Student: The target is a DUF6875 domain-containing protein from Cyanophyceae: MQLYTILEIEQLQEYEDRPYLLETIEWVKSFLARPHPKLGRPGAVCPFVPHSLKSNSIRLAVIRTKYLYPEQLEEIVGSYKDIFLKMEVKEQELAINKAFLLIFPDVHIEDACKLIDSVQQKLKPLFVESGLMIGEFHKRNETPGMHNPDFRPLRSPIPLLAIRFMVEADLPFLLSPVDPRLRIRYLEAYLKCFDHKFTDETKFKNAHQALALAKEQLKQGNLVH

The starting minibinder is: MKISRKDFDKAFSKFVEKIRKLVKKLKNAKNEEEYKKINRKLDREFRKLIRFLFSFSGYSFFF

This is the structural model for those sequences.
Amino acid sequence: MQLYTILEIEQLQEYEDRPYLLETIEWVKSFLARPHPKLGRPGAVCPFVPHSLKSNSIRLAVIRTKYLYPEQLEEIVGSYKDIFLKMEVKEQELAINKAFLLIFPDVHIEDACKLIDSVQQKLKPLFVESGLMIGEFHKRNETPGMHNPDFRPLRSPIPLLAIRFMVEADLPFLLSPVDPRLRIRYLEAYLKCFDHKFTDETKFKNAHQALALAKEQLKQGNLVH
Amino acid sequence: MKISRKDFDKAFSKFVEKIRKLVKKLKNAKNEEEYKKINRKLDREFRKLIRFLFSFSGYSFFF
Repeated sequence: MQLYTILEIEQLQEYEDRPYLLETIEWVKSFLARPHPKLGRPGAVCPFVPHSLKSNSIRLAVIRTKYLYPEQLEEIVGSYKDIFLKMEVKEQELAINKAFLLIFPDVHIEDACKLIDSVQQKLKPLFVESGLMIGEFHKRNETPGMHNPDFRPLRSPIPLLAIRFMVEADLPFLLSPVDPRLRIRYLEAYLKCFDHKFTDETKFKNAHQALALAKEQLKQGNLVH
Repeated sequence: MKISRKDFDKAFSKFVEKIRKLVKKLKNAKNEEEYKKINRKLDREFRKLIRFLFSFSGYSFFF
């Protein structure tokens, strides 16, 4: 299994999985990189993607799942966490633009919710604790757009998992766990990741307030159980 | 839509205080039904806070 940049994929010849890579790249360029009438705000669907395209900072891999158990897939995706962390960035400022797209052409649409979402949910705490985010995309992703509840920005043509560095603006995504134990894990990792690096003092303050609430919630829940 | 840092801090603090009051009520829950009711209210208030934060940040990430 091999990671290719977009430019490398566009120059590939006679590669069996190339059509899946090209379909995904077209979606990135025509959807994620562009405004959308249902987005509910100005700018690209994913604000980082236009610059990531210009800097050739997106890498793609095809992962065939036909003969894999879920645990084997978790192990494979987990190994890409370590590869992502070890991969050097040409210039420090491009770190936020580095991304892996792991695409799964063998996953039937009916199974995507079970398999892709399950792997993402299982691995997300480990990714967050390493300063990374991991996101699930597929045709039946019902996650609403943040500025328009009728928008479905996470619907890719082929099931995929996206890996990137965590940024300061990720704070709201880290508050979503109902379980205060998991929310504490996320918030502690976030604060560690940006320790002495925060550019926005408001996010630092908000993260500490949220962490204190999560710890209090856990304490009160333990007393009742 | 632009909101001042002062207005943001005030709104965020209002959410935090409401959530803190609900968390304190967990200590005084009389039974499992009341405990579950308070937790459902907590989940709802966290979802409102998350929506507020996204409306301020204006971000939809690649993830």

How does it sit?

Tutor: Its first helix follows the target's helix from Thr202 to Gln220, its second crosses the target's Pro172 patch, and its aromatic tail reaches Phe48 and Arg164. All structures and binding changes here are computed predictions, not laboratory measurements.

Student: The first step makes binder mutations Arg5Leu and Phe63Trp. Arg5 hydrogen-bonds to the target's Thr202, and Phe63 rests against its Arg164.

Tutor: The pair is predicted to be deleterious. Leu5 only grazes Thr202, while Trp63 enters a hydrophobic target pocket including Leu32, Leu101 and Phe137. Extra contact doesn't ensure improvement, and neither mutation can be blamed individually.

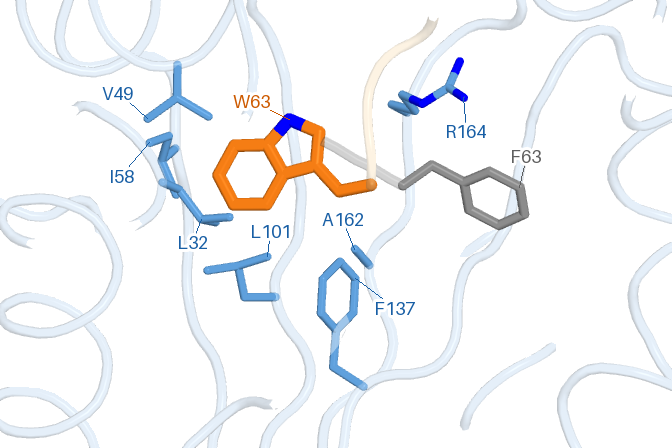
Phe63Trp near the target's Leu32, Leu101 and Phe137, with the old side chain gray, the new orange and target residues blue. Dashes in these pictures mark polar contacts in a single prediction; a bond that most other predictions lack is treated as absent in the text.

Student: What about Arg5Lys, at that same Thr202 contact?

Tutor: It is predicted to be neutral. Lysine keeps the charge but hardly reaches Thr202, so that hydrogen bond seems dispensable. The starting design stays.

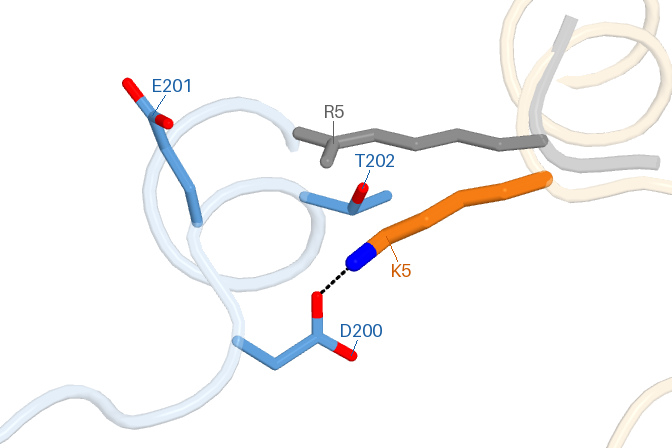
Arg5Lys near the target's Asp200, Glu201 and Thr202.

Student: In the second helix, Leu53 leans on the target's Pro172. And Leu53Met?

Tutor: This is predicted to be strongly beneficial, and becomes the working design. Met53 touches the target's Leu171 and Leu175 as well as Pro172. Its longer, flexible side chain probably fits this hydrophobic patch better.

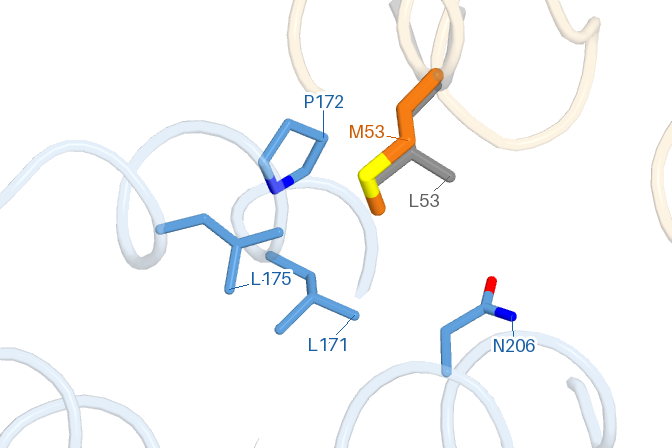
Leu53Met with the target's Leu171, Pro172 and Leu175.

Student: Next come Leu42Ile and Ser60Asp. Leu42 brushes the target's Gln217, while Ser60, in the tail, makes backbone hydrogen bonds with the target's Arg41 and His147.

Tutor: Together they are predicted to be advantageous, and both join the working design. Ile42 remains peripheral, whereas Asp60 forms a salt bridge with Arg41 and a hydrogen bond with His147. Charge pairing is a plausible reason, though neither mutation appears alone.

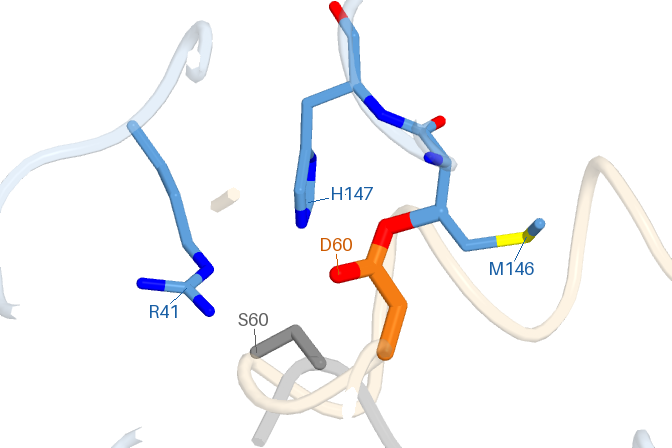
Ser60Asp with the target's Arg41 and His147, the old binder overlaid on the new pose.

Student: How about Asp43Asn with Phe62Glu? Asp43 touches the target's Val178, and Phe62 now sits against its Phe48, Arg164, Ala169 and Phe173.

Tutor: The combination is predicted to be neutral, so it isn't kept. Asn43 retains Val178. Glu62 makes a salt bridge with the target's Lys124 but nears its negative Glu136, so gains and losses may cancel.

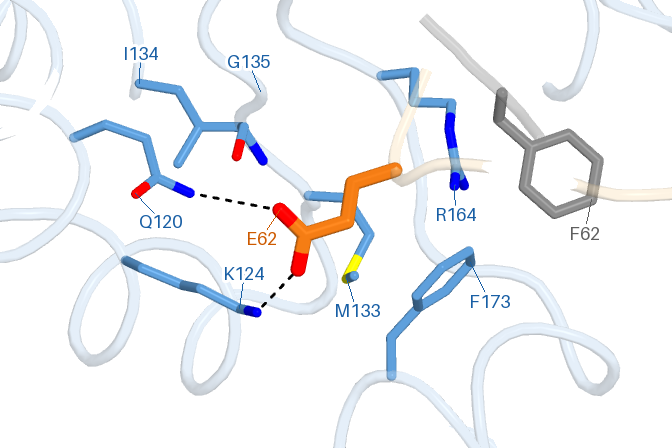
Phe62Glu with the target's Gln120, Lys124 and Phe173, the old binder overlaid on the new pose.

Student: Tyr59 has no stable target contact in the working design. What does Tyr59Ile do?

Tutor: It is predicted to be tolerated, without gain. Ile59 reaches the target's Phe48 and Ala169, but the binder's Phe62 leaves Phe48, suggesting one contact simply replaces another.

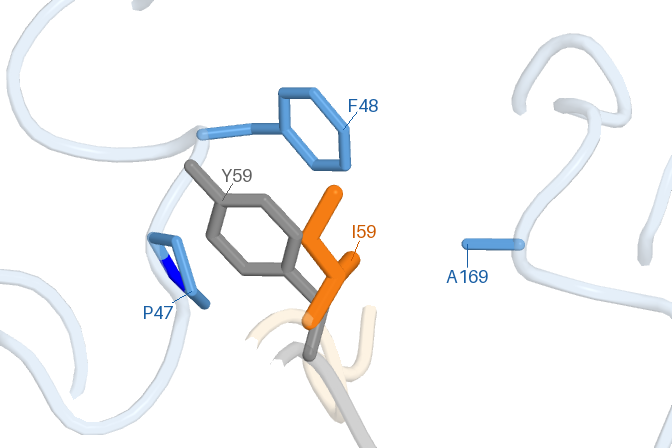
Tyr59Ile with the target's Pro47, Phe48 and Ala169.

Student: In the first helix, Val23 nestles against the target's Glu216, Gln217 and Gln220. How does Val23Lys fare?

Tutor: The mutation is predicted to be severely damaging. No reliable bound arrangement emerges, so there are no new contacts to read. Perhaps lysine is too long, or too costly to bury between the helices, despite the nearby glutamate.

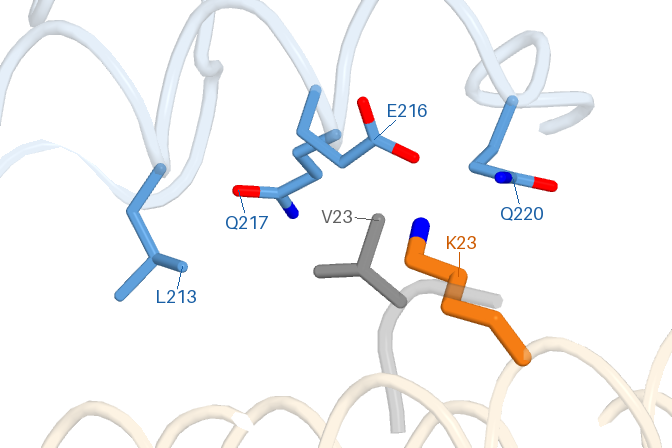
Val23Lys with the target's Leu213, Glu216, Gln217 and Gln220.

Student: Consider Ile50Met with Phe61His. Ile50 covers the target's Pro172, Leu175 and Ser176, and Phe61 its Val45, Pro153 and Leu154.

Tutor: This step is predicted to be deleterious. Met50 gains the target's Met146 but loses Leu175, as does the binder's Met53. His61 shifts to hydrogen-bond with the target's Arg164. Poorer packing around Leu175 could be responsible, though both mutations remain suspects.

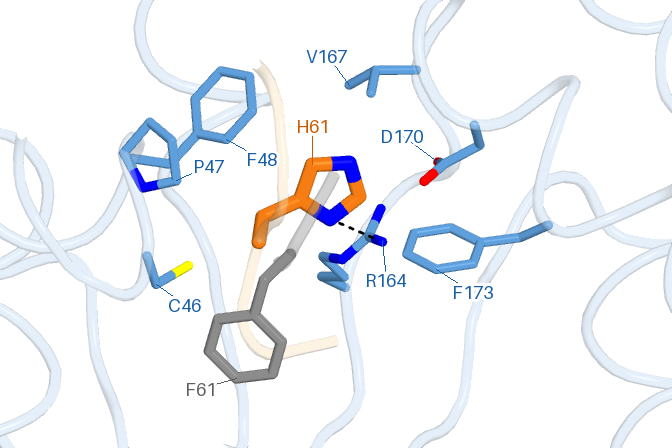
Phe61His with the target's Cys46, Phe48 and Arg164.

Student: And Asp43Asn with Ser55Glu? Asp43 meets the target's Val178, while Ser55 has no lasting contact.

Tutor: The predicted effect is neutral. Asn43 stays on Val178, and Glu55 only skims the target's His147, probably too lightly to matter.

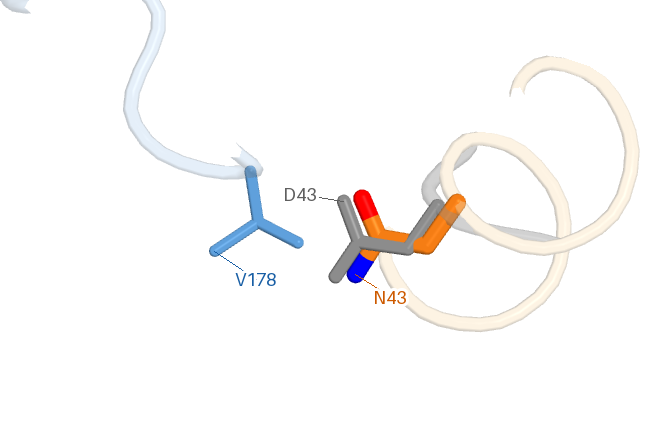
Asp43Asn beside the target's Val178.

Student: What of Phe54Leu with Phe62Arg? Phe54 lies on the target's Met146, Pro172 and Phe173, and Phe62 by its Phe48 and Arg164.

Tutor: They are predicted to be tolerated, no more. Leu54 keeps the same partners, so a ring seems unnecessary there. Arg62 hydrogen-bonds to the backbone of the target's Ile96, possibly offsetting repulsion from Arg164.

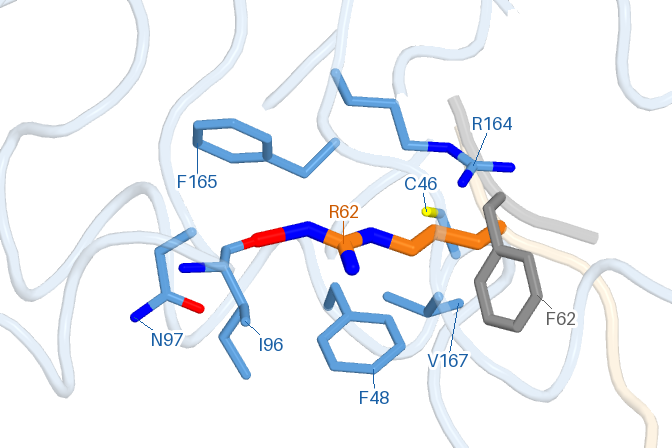
Phe62Arg with the target's Phe48, Ile96 and Arg164.

Student: Now Asp43Asn accompanies Phe61His, changing the residues on the target's Val178 and its Val45 patch, respectively.

Tutor: This pairing is predicted to be neutral. Asn43 holds Val178, while His61 scarcely contacts the target. Phe61's packing therefore looks expendable, which casts more suspicion on Ile50Met earlier, although His61 sits differently here.

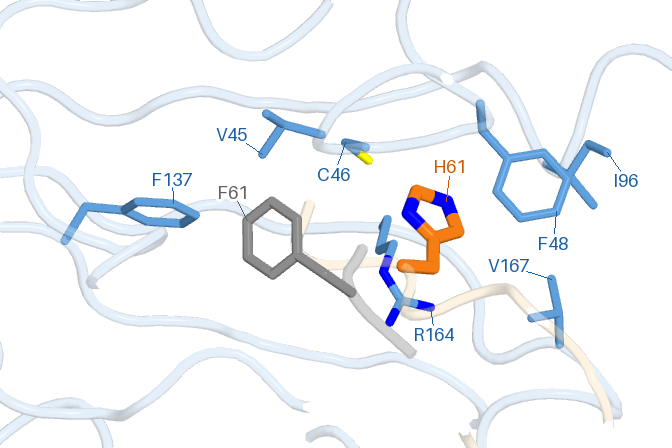
Phe61His with the target's Val45, Cys46 and Phe48.

Student: And Asp43Asn alone, against the target's Val178?

Tutor: That is also predicted to be neutral. The similarly sized amide preserves the contact, so the charge appears unimportant, and is unlikely to have masked its partners' effects.

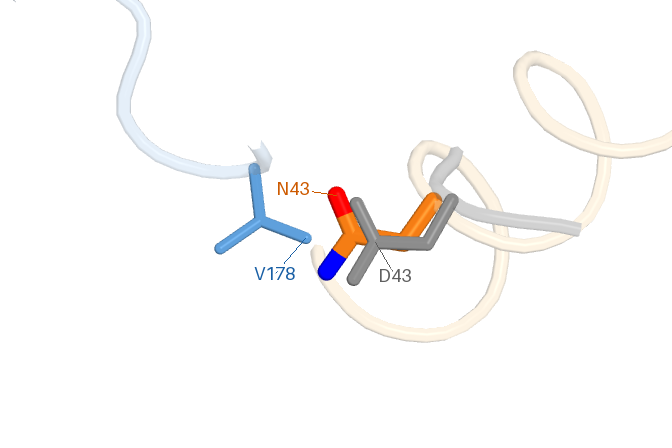
Asp43Asn alone, next to the target's Val178.

Student: Neither Lys14 nor Arg51 consistently touches the target. What happens with Lys14Glu and Arg51Tyr?

Tutor: Both together are predicted to be tolerated, with no advantage. Glu14 stays clear and Tyr51 just brushes the target's Pro144, so both probably lie outside the main interface.

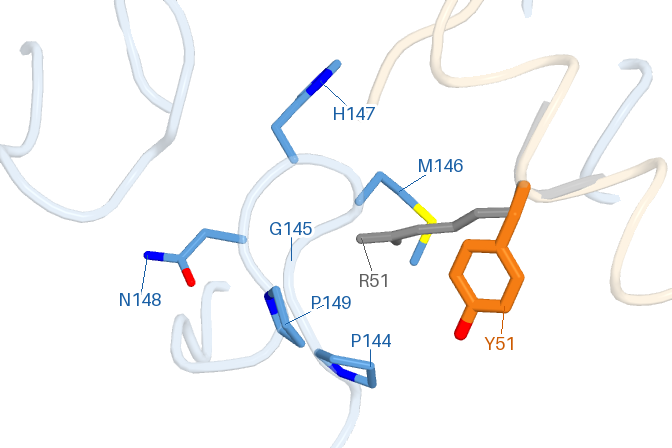
Arg51Tyr near the target's Pro144, Met146 and His147.

Student: Glu32 lightly touches the target's His225. What about Glu32His?

Tutor: Predicted binding is essentially unchanged. His32 makes the same faint contact, as suits a position at the rim.

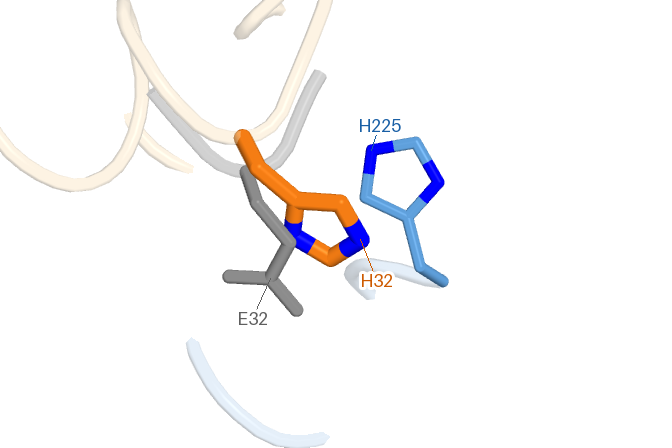
Glu32His near the target's His225.

Student: Tyr35 rests on the target's Gly221 and His225. And Tyr35Asp?

Tutor: It is predicted to be neutral. Asp35 loses those contacts, suggesting they contribute little. The working design stands.

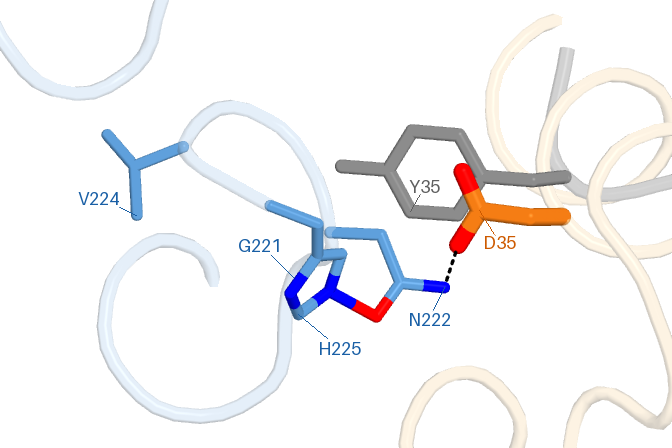
Tyr35Asp near the target's Gly221, Val224 and His225.

Student: Which design is best overall?

Tutor: The one carrying Leu42Ile, Leu53Met and Ser60Asp, predicted to bind far better than the start, with a confidently modelled interface: MKISRKDFDKAFSKFVEKIRKLVKKLKNAKNEEEYKKINRKIDREFRKLIRFMFSFSGYDFFF

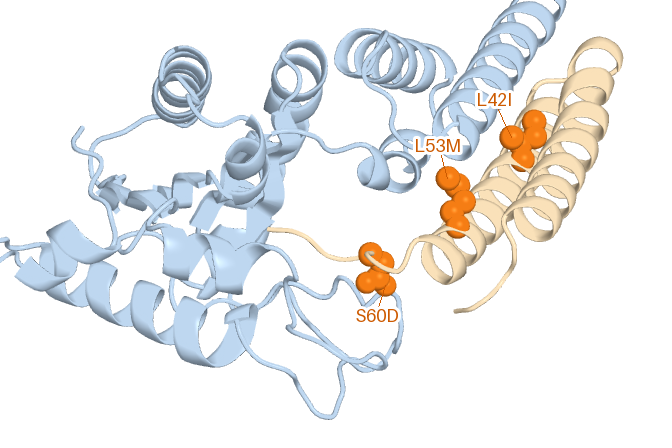
The final complex, with the target pale blue, the binder pale orange and the changed side chains as orange spheres.

Student: So what does this target want?

Tutor: The predictions favor hydrophobic side chains around the target's Leu171, Pro172 and Leu175: methionine at binder position 53 above all, probably isoleucine at 50, and phenylalanine or leucine at 54. They favor compact valine at 23 against the target's helix, and, less certainly, aspartate at 60 facing the target's Arg41 and His147. Binder positions 32, 35, 43, 59, 61 and 62 accept the substitutions tried without gain. Avoid lysine at 23, and be wary of Ile50Met and of Arg5Leu combined with Phe63Trp.